A tryptophan on one of the target's helices is the landmark of this site, with leucine, isoleucine and several acidic side chains nearby. The target is a helix-turn-helix domain-containing protein from Escherichia coli, and the binder is a nanobody. All structures and binding outcomes here are computed, not measured.

Target sequence: MVIPVKYTEKRVELILNALKEGYSLREIAEMPSIGISRQTINDWRHRYPEFNDAITWIQTTNAIDHWETALEQTEKAIRAAHLDGDTKLECAMLMKAAEINIRLGELKLKLRKPGWLENDE

Starting nanobody: EVQLVESGGGLVQAGGSLRLFCAASGFTFSKYLMAWLRQAPGKRREWVALILSTGSGVYAKSVKDRFTISRDNAKNTVSLQMNSLKPEDTAIYFCAKPGLSGGSFDISWGQGTQVTVSS

In silico complex, binder last:
Amino acid sequence: MVIPVKYTEKRVELILNALKEGYSLREIAEMPSIGISRQTINDWRHRYPEFNDAITWIQTTNAIDHWETALEQTEKAIRAAHLDGDTKLECAMLMKAAEINIRLGELKLKLRKPGWLENDE
Amino acid sequence: EVQLVESGGGLVQAGGSLRLFCAASGFTFSKYLMAWLRQAPGKRREWVALILSTGSGVYAKSVKDRFTISRDNAKNTVSLQMNSLKPEDTAIYFCAKPGLSGGSFDISWGQGTQVTVSS
């Protein structure tokens, strides 16, 4: 016998706020305080488009925050390598920064309306 | 055509409160999640709060327990109650309608309303 878990505002808030805090959906499904399986979360994403949209929005903005932090750290490493005269490390870090900027560009396009791109960079 | 008009911004002392309003039109408001974003001078735009059509709210860590997002589906409005304001809350605040189109988000947002928190 299977007793379905009811889709409620309280459970939705718990999941989405945990997601905003940086937990993965796998980690959230393992939290006793949540009490909702990975399969149930996946089923809700299919059944409730708004829930899926909220998850996508939170994951995308978390990813942007992550890569922007990584870029800041990489830029610091570039300056340190330059001051030390470590040309190999400086080049490696410049290549890493370029890769991070490409990933940020892709993520930011997901969240921008036309015209916004012209003003933010 | 989606139209979002923010209001309620102003100058307030630290520790004070403000309530922002967003009037929405041009879409079936009650079907969509809504958000508040903000952008401080020299900083990147960040989202502040998200509210589902059912009223479920999600908050950025920096504003959790101080800000409350709410909506009135009959009036097509989203509100943001901001309490215990800090100088770092100074920003232009934008109401936004996130949405998906063809596997990517299309975002509509308004002109914004300025909030200035003096220390």
């Amino acid at each position: 016998m299977v007793i379905p878990v009811k889709y409620t505002e309280k459970r939705v808030e718990l999941i989405l706020n945990a997601l905003k805090e940086g937990y993965s959906l796998r980690e959230i499904a393992e939290m006793p305080s949540i009490g909702i399986s990975r399969q149930t979360i996946n089923d809700w994403r299919h059944r409730y488009p708004e829930f899926n949209d909220a998850i996508t929005w939170i994951q995308t903005t978390n990813a942007i925050d992550h890569w922007e932090t990584a870029l800041e750290q990489t830029e610091k490493a570039i300056r340190a390598a330059h001051l030390d005269g470590d040309t190999k490390l400086e080049c490696a870090m410049l290549m890493k920064a370029a890769e991070i900027n490409i990933r940020l560009g892709e993520l930011k396009l997901k969240l921008r309306k036309p015209g916004w791109l012209e003003n933010d960079e | 055509e989606v139209q979002l008009v923010e209001s309620g911004g102003g100058l307030v002392q630290a520790g004070g409160s403000l309530r922002l309003f967003c009037a929405a039109s041009g879409f079936t408001f009650s079907k969509y999640l809504m958000a508040w974003l903000r952008q401080a001078p020299g900083k990147r735009r960040e989202w502040v709060a998200l509210i589902l059509s059912t009223g479920s709210g999600v908050y950025a860590k920096s504003v959790k327990d101080r800000f409350t997002i709410s909506r009135d589906n009959a009036k097509n409005t989203v509100s943001l109650q901001m309490n215990s304001l800090k100088p770092e809350d100074t920003a232009i605040y934008f109401c936004a309608k996130p949405g998906l189109s063809g596997g990517s988000f299309d975002i509509s947002w308004g002109q914004g309303t300025q909030v200035t928190v003096s220390s």

Numbering runs sequentially along each chain, not by an antibody scheme. In the starting model, that tryptophan, Trp57, touches the binder's Leu37, Trp47, Leu50, Pro98, Phe105 and Ile107. The binder's CDR2 lies along the target helix spanning Glu9 to Lys20 and also reaches Glu50.

In round 1, the S56A variant is predicted to bind the target more avidly than the starting design. Ser56 in CDR2 touches only target Glu13, whereas alanine also meets Glu9 and Val12. A methyl group probably suits the valine and the glutamates' carbon stems better than a hydroxyl does. Elsewhere, binder Ser104 gains contact with target Lys110, while binder Thr54 leaves Glu9 and binder Arg44 loses its salt bridge to Glu72. S56A is carried forward.

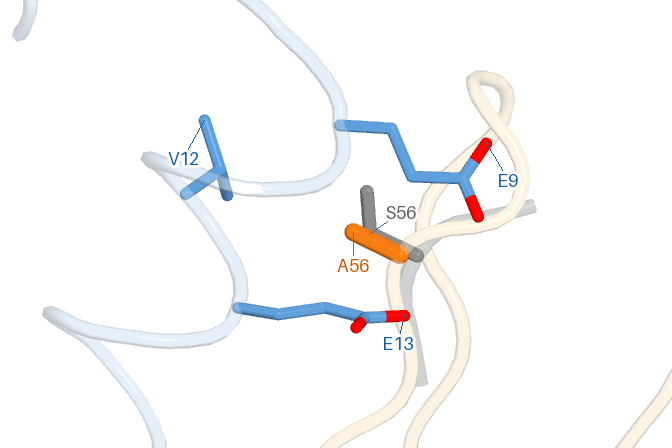
S56A is shown with the old side chain gray, the new one orange, and target Glu9, Val12 and Glu13 blue. Each close-up shows one of several predicted models, with close polar atoms joined by dashes; a bond that most other predictions lack is treated as absent in the text.

Round 2 puts F105Y on the binder: predicted binding is down against the running best. Phe105 in CDR3 rests against target Thr56, Trp57 and Leu111, with a backbone hydrogen bond to Lys110. Tyrosine touches target Lys110 and Lys113 but gives up Trp57 and that bond, suggesting that the ring shifts to accommodate its hydroxyl. Phenylalanine stays.

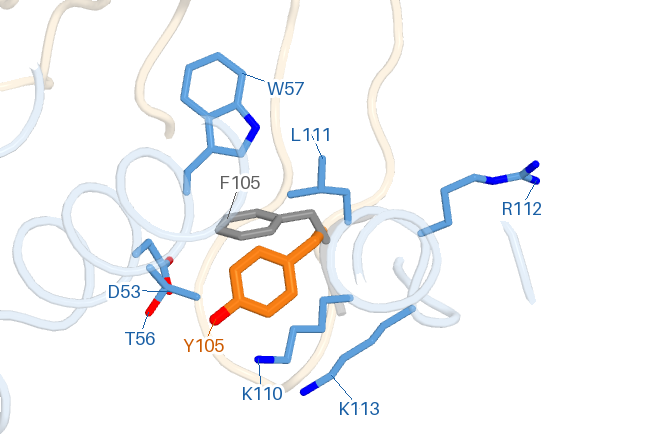
F105Y is shown among target residues including Thr56, Trp57, Lys110 and Leu111.

Versus the running best, G57Q in round 3 is predicted to bind about equally well. This CDR2 position hydrogen-bonds to target Glu13 and Asn17 through its backbone, which glutamine can do just as glycine does. The new side chain adds no contact, and the mutation is not kept.

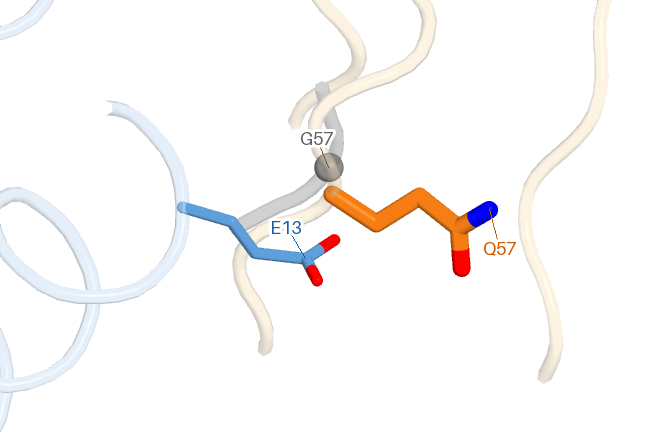
G57Q is shown beside target Glu13.

The A56N variant of round 4 is expected to bind far less avidly than the running best. Ala56 fits against target Glu9, Val12 and Glu13, but with asparagine the complex cannot be modelled reliably. A larger, polar amide may simply not fit so close to the helix. Alanine remains.

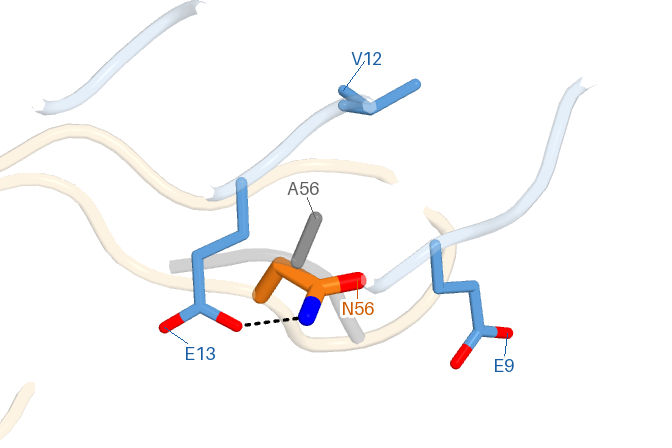
A56N is shown with target Glu9, Val12 and Glu13.

Round 5 tries L52I: computed binding is down. Leu52 in CDR2 spans target Leu16 and Glu50, while isoleucine touches Val12 instead, and binder Gly57 loses its backbone bond to target Glu13. The two side chains are equal in size, so branching next to the backbone is the likely problem. Leucine is retained.

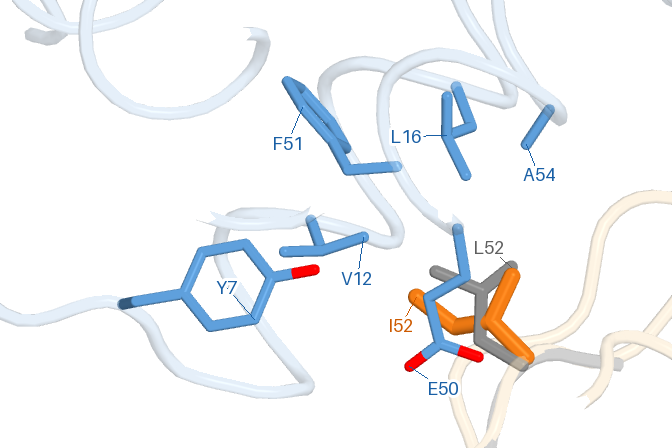
L52I is shown among target residues including Val12, Leu16 and Glu50.

Against the running best, G57K in round 6 is expected to bind about as well. Lysine keeps the backbone bonds to target Glu13 and Asn17 and adds a salt bridge to Glu9. However, backbone bonds from binder Tyr59 to target Asn17 and from binder Phe105 to target Lys110 disappear. The changes may cancel, or an exposed salt bridge may be worth little. Lysine is not adopted.

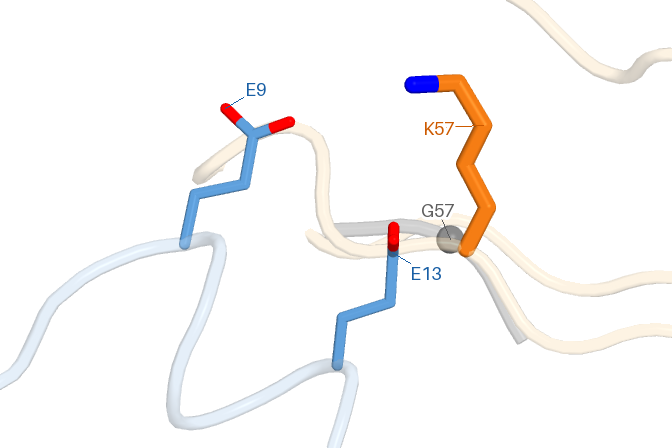
G57K is shown with target Glu9 and Glu13.

In round 7, the P98I variant is predicted to bind more avidly than the running best. Both proline and isoleucine at this CDR3 position lie against target Trp57, and binder Leu50 now regains contact with that ring. Isoleucine may cover the indole better, or removing proline may let the loop settle. P98I joins S56A.

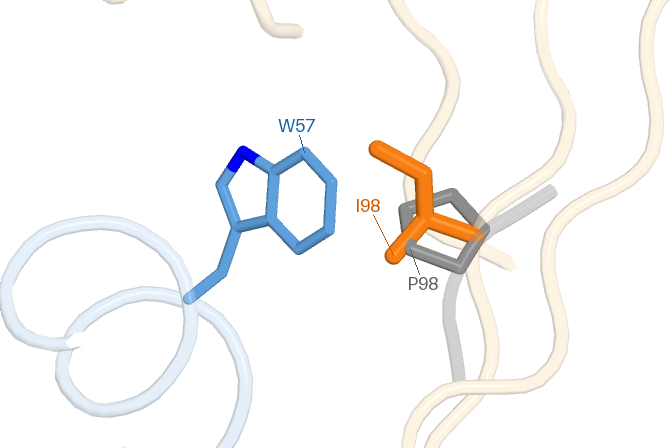
P98I is shown next to target Trp57.

Round 8 combines T54S and G57T in CDR2: predicted binding is up. Thr54 only grazes target Glu9 and Glu50, whereas serine hydrogen-bonds to Glu50 through both backbone and side chain. Thr57 keeps glycine's backbone bonds and adds a side-chain bond to target Glu13, and binder Leu100 gains a backbone bond to target Asp53. Short hydroxyl side chains plausibly suit these carboxylates, though neither mutation can be credited separately. Both are carried forward.

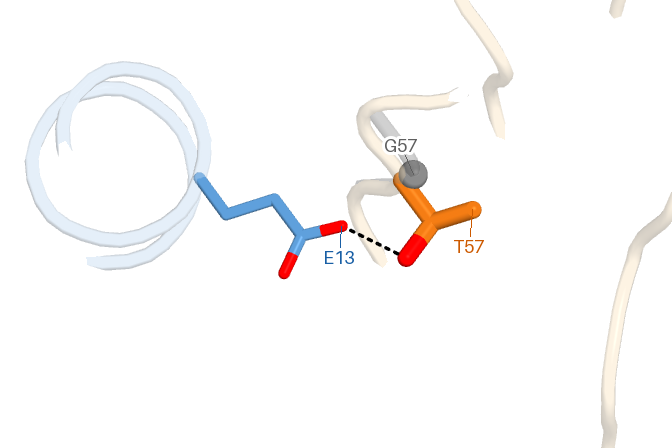
G57T is shown beside target Glu13.

Versus the new running best, Y59T in round 9 is predicted to bind worse. Either residue at this CDR2 position bonds to target Asn17 through its backbone, so the local contacts don't explain the drop. The only loss is over in CDR3, where Leu100 gives up its backbone bond to target Asp53. Tyrosine stays.

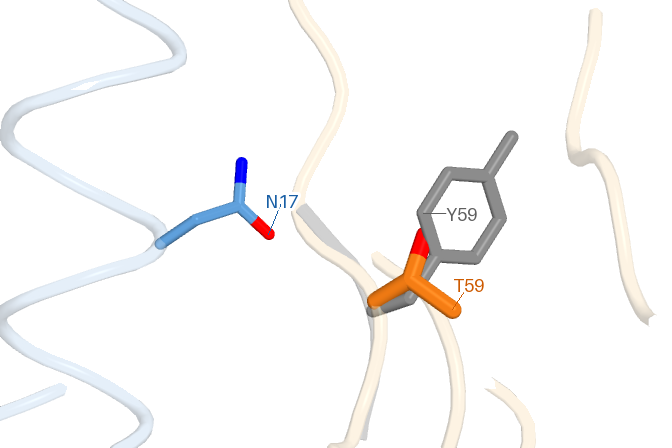
Y59T is shown with target Asn17.

The L50W variant in round 10 is expected to bind far less avidly than the running best. Leu50 in CDR2 sits against target Trp57, and the variant yields no trustworthy binding arrangement. With binder Trp47 and Ile98 already around that ring, there is probably no room for another indole. The mutation is dropped.

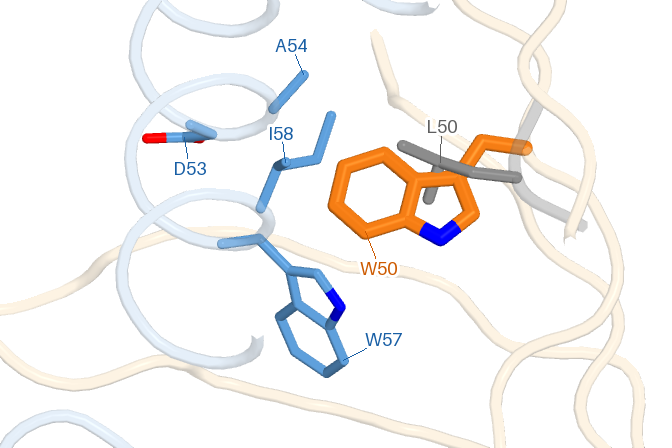
L50W is shown with target Asp53, Ala54, Trp57 and Ile58.

Round 11 pairs I98W with F105Y: modelled binding is down. Where Ile98 touches only target Trp57, tryptophan also reaches Leu111 and Asp53, bonding to the latter's backbone. Binder Tyr105 hydrogen-bonds to target Asp53 and Thr56 but abandons phenylalanine's contacts with Trp57, Lys110 and Leu111. The new polar bonds apparently do not repay the lost packing. F105Y is already unfavorable alone, so the effect of I98W is unclear. Neither is kept.

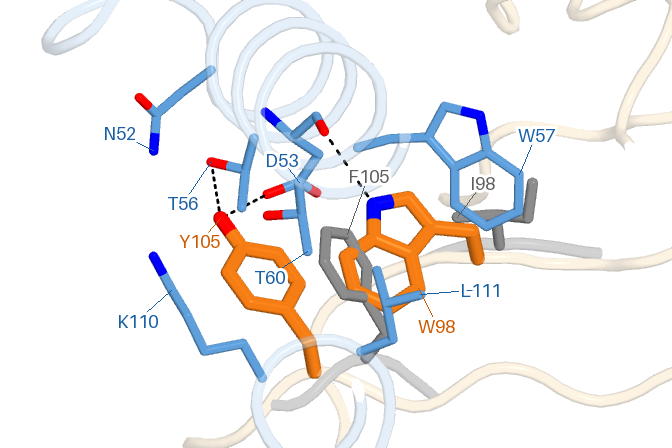
I98W and F105Y are shown among target residues including Asp53, Thr56, Trp57 and Leu111.

Compared with the running best, A56N plus V58S in round 12 is predicted to bind far worse. Binder Ala56 normally meets target Val12 and Glu13, and binder Val58 nestles among target Leu16, Asn17, Lys20 and Ile58. Making both polar leaves no dependable model of the complex. Given round 4, A56N could account for this by itself. Both are discarded.

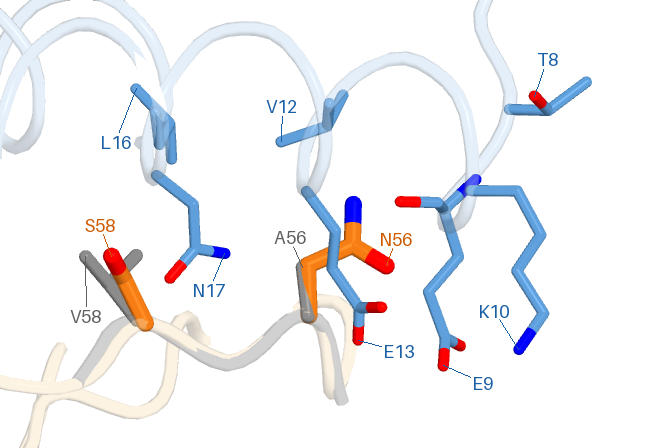
A56N and V58S are laid onto the earlier design's pose, near target Val12, Glu13, Leu16 and Asn17.

In round 13, the V58T variant is predicted to bind far less avidly than the running best. Threonine has nearly valine's shape, with a hydroxyl replacing one methyl. It still touches target Leu16 and hydrogen-bonds to Asn17, but loses Lys20 and Ile58. Binder Ser54 also loses its side-chain bond to target Glu50, and binder Thr57 its backbone bond to Asn17. This patch seems to need a nonpolar group to keep CDR2 seated, and valine stays.

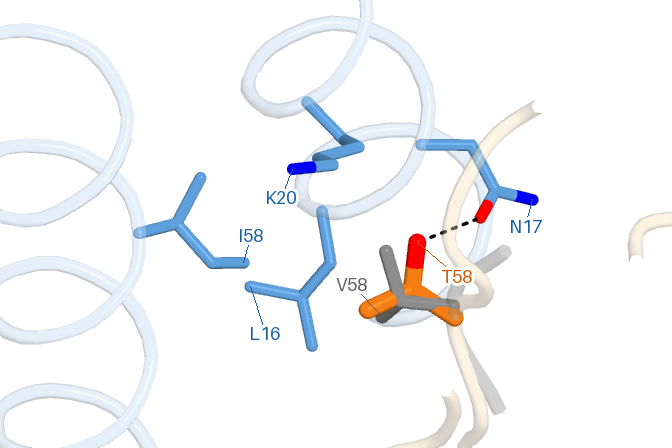
V58T is shown with target Leu16, Asn17, Lys20 and Ile58.

Round 14 places G103E in CDR3: predicted binding is about flat. Glycine and glutamate alike only brush target Lys110, and no salt bridge forms. The position probably faces mostly solvent, and the running best is unchanged.

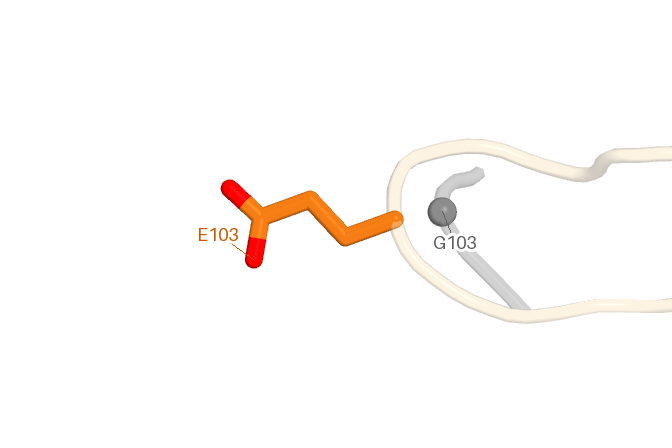
G103E is shown with no target residue close enough to draw.

Versus the running best, L52Y in round 15 is expected to bind far worse. Leu52 by now fits among target Leu16, Glu50 and Ala54, and the tyrosine variant cannot be placed with any certainty. A long, rigid ring likely overfills a space where even isoleucine fares worse. Leucine remains.

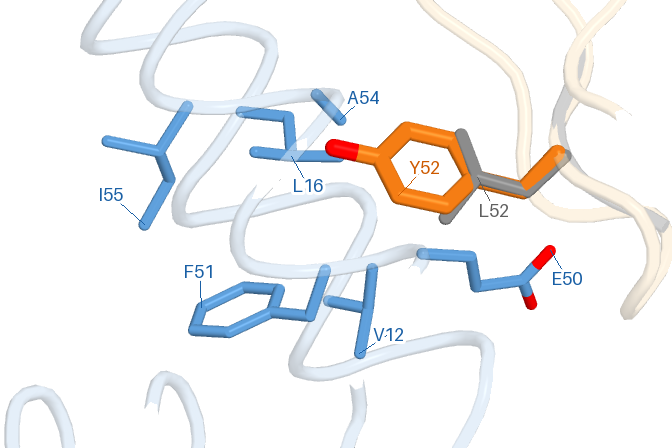
L52Y is laid onto the earlier design's pose, near target Leu16, Glu50 and Ala54.

The variant with L52K and S53Y, in round 16, is predicted to bind far less avidly than the running best. No convincing complex emerges. Lysine would put a charge into leucine's largely nonpolar space, and tyrosine would replace the small serine that hydrogen-bonds to target Glu50. Either could be responsible, and neither is kept.

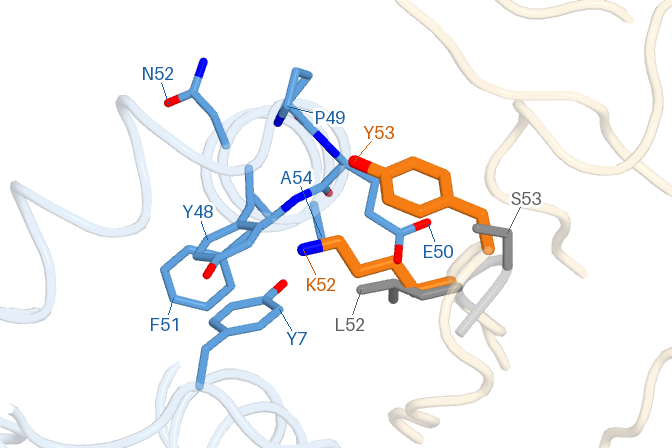
L52K and S53Y are laid onto the earlier design's pose, near target Pro49, Glu50, Phe51 and Ala54.

Round 17 makes V58S alone: computed binding is sharply down. Valine's fit against target Leu16, Asn17, Lys20 and Ile58 gives way to a model too uncertain to read. Serine is both smaller and more polar, which supports the inference from V58T that this spot needs hydrocarbon. Valine is retained.

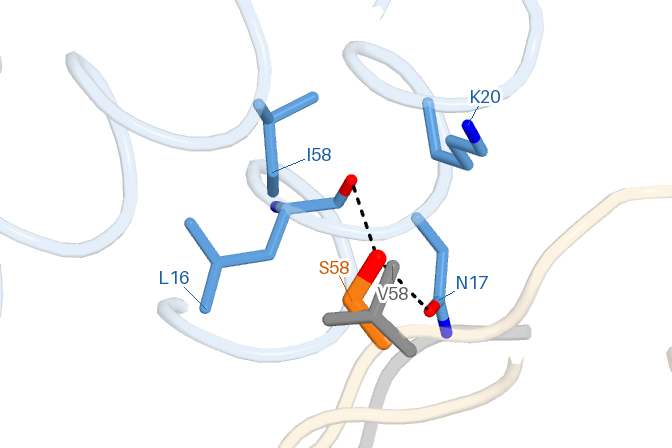
V58S is shown with target Leu16, Asn17, Lys20 and Ile58.

The overall best is the round 8 design, carrying T54S, S56A, G57T and P98I. It is predicted to bind far better than the start, and its interface is modelled with confidence.

Final nanobody: EVQLVESGGGLVQAGGSLRLFCAASGFTFSKYLMAWLRQAPGKRREWVALILSSGATVYAKSVKDRFTISRDNAKNTVSLQMNSLKPEDTAIYFCAKIGLSGGSFDISWGQGTQVTVSS

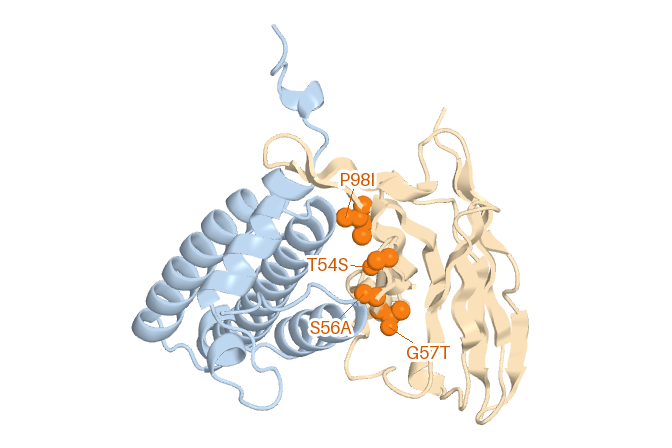
The whole final complex is shown with the target pale blue, the binder pale orange, and side chains that differ from the start as orange spheres.

For this target, the predictions favor a nonpolar collar around its Trp57, made of binder Trp47, Leu50, Ile98, Phe105 and Ile107. Isoleucine is preferred to proline at 98, and phenylalanine to tyrosine at 105. Along the target helix bearing Val12 and Leu16, they favor closely fitted hydrocarbon from CDR2: leucine at 52, alanine at 56 and valine at 58. Short hydroxyl side chains appear to suit the neighboring acids, with binder Ser53 and Ser54 on target Glu50 and binder Thr57 on target Glu13, although the mutations at 54 and 57 are supported only as a pair. Binder Tyr59 is also worth keeping.

The main things the predictions say to avoid on the binder are large rings at 50 or 52, a change of branching at 52, and polar side chains at 56 or 58. Long polar or charged residues at 57 and 103 bring no predicted gain, and a new hydrogen bond looks like a poor trade when it costs nonpolar packing.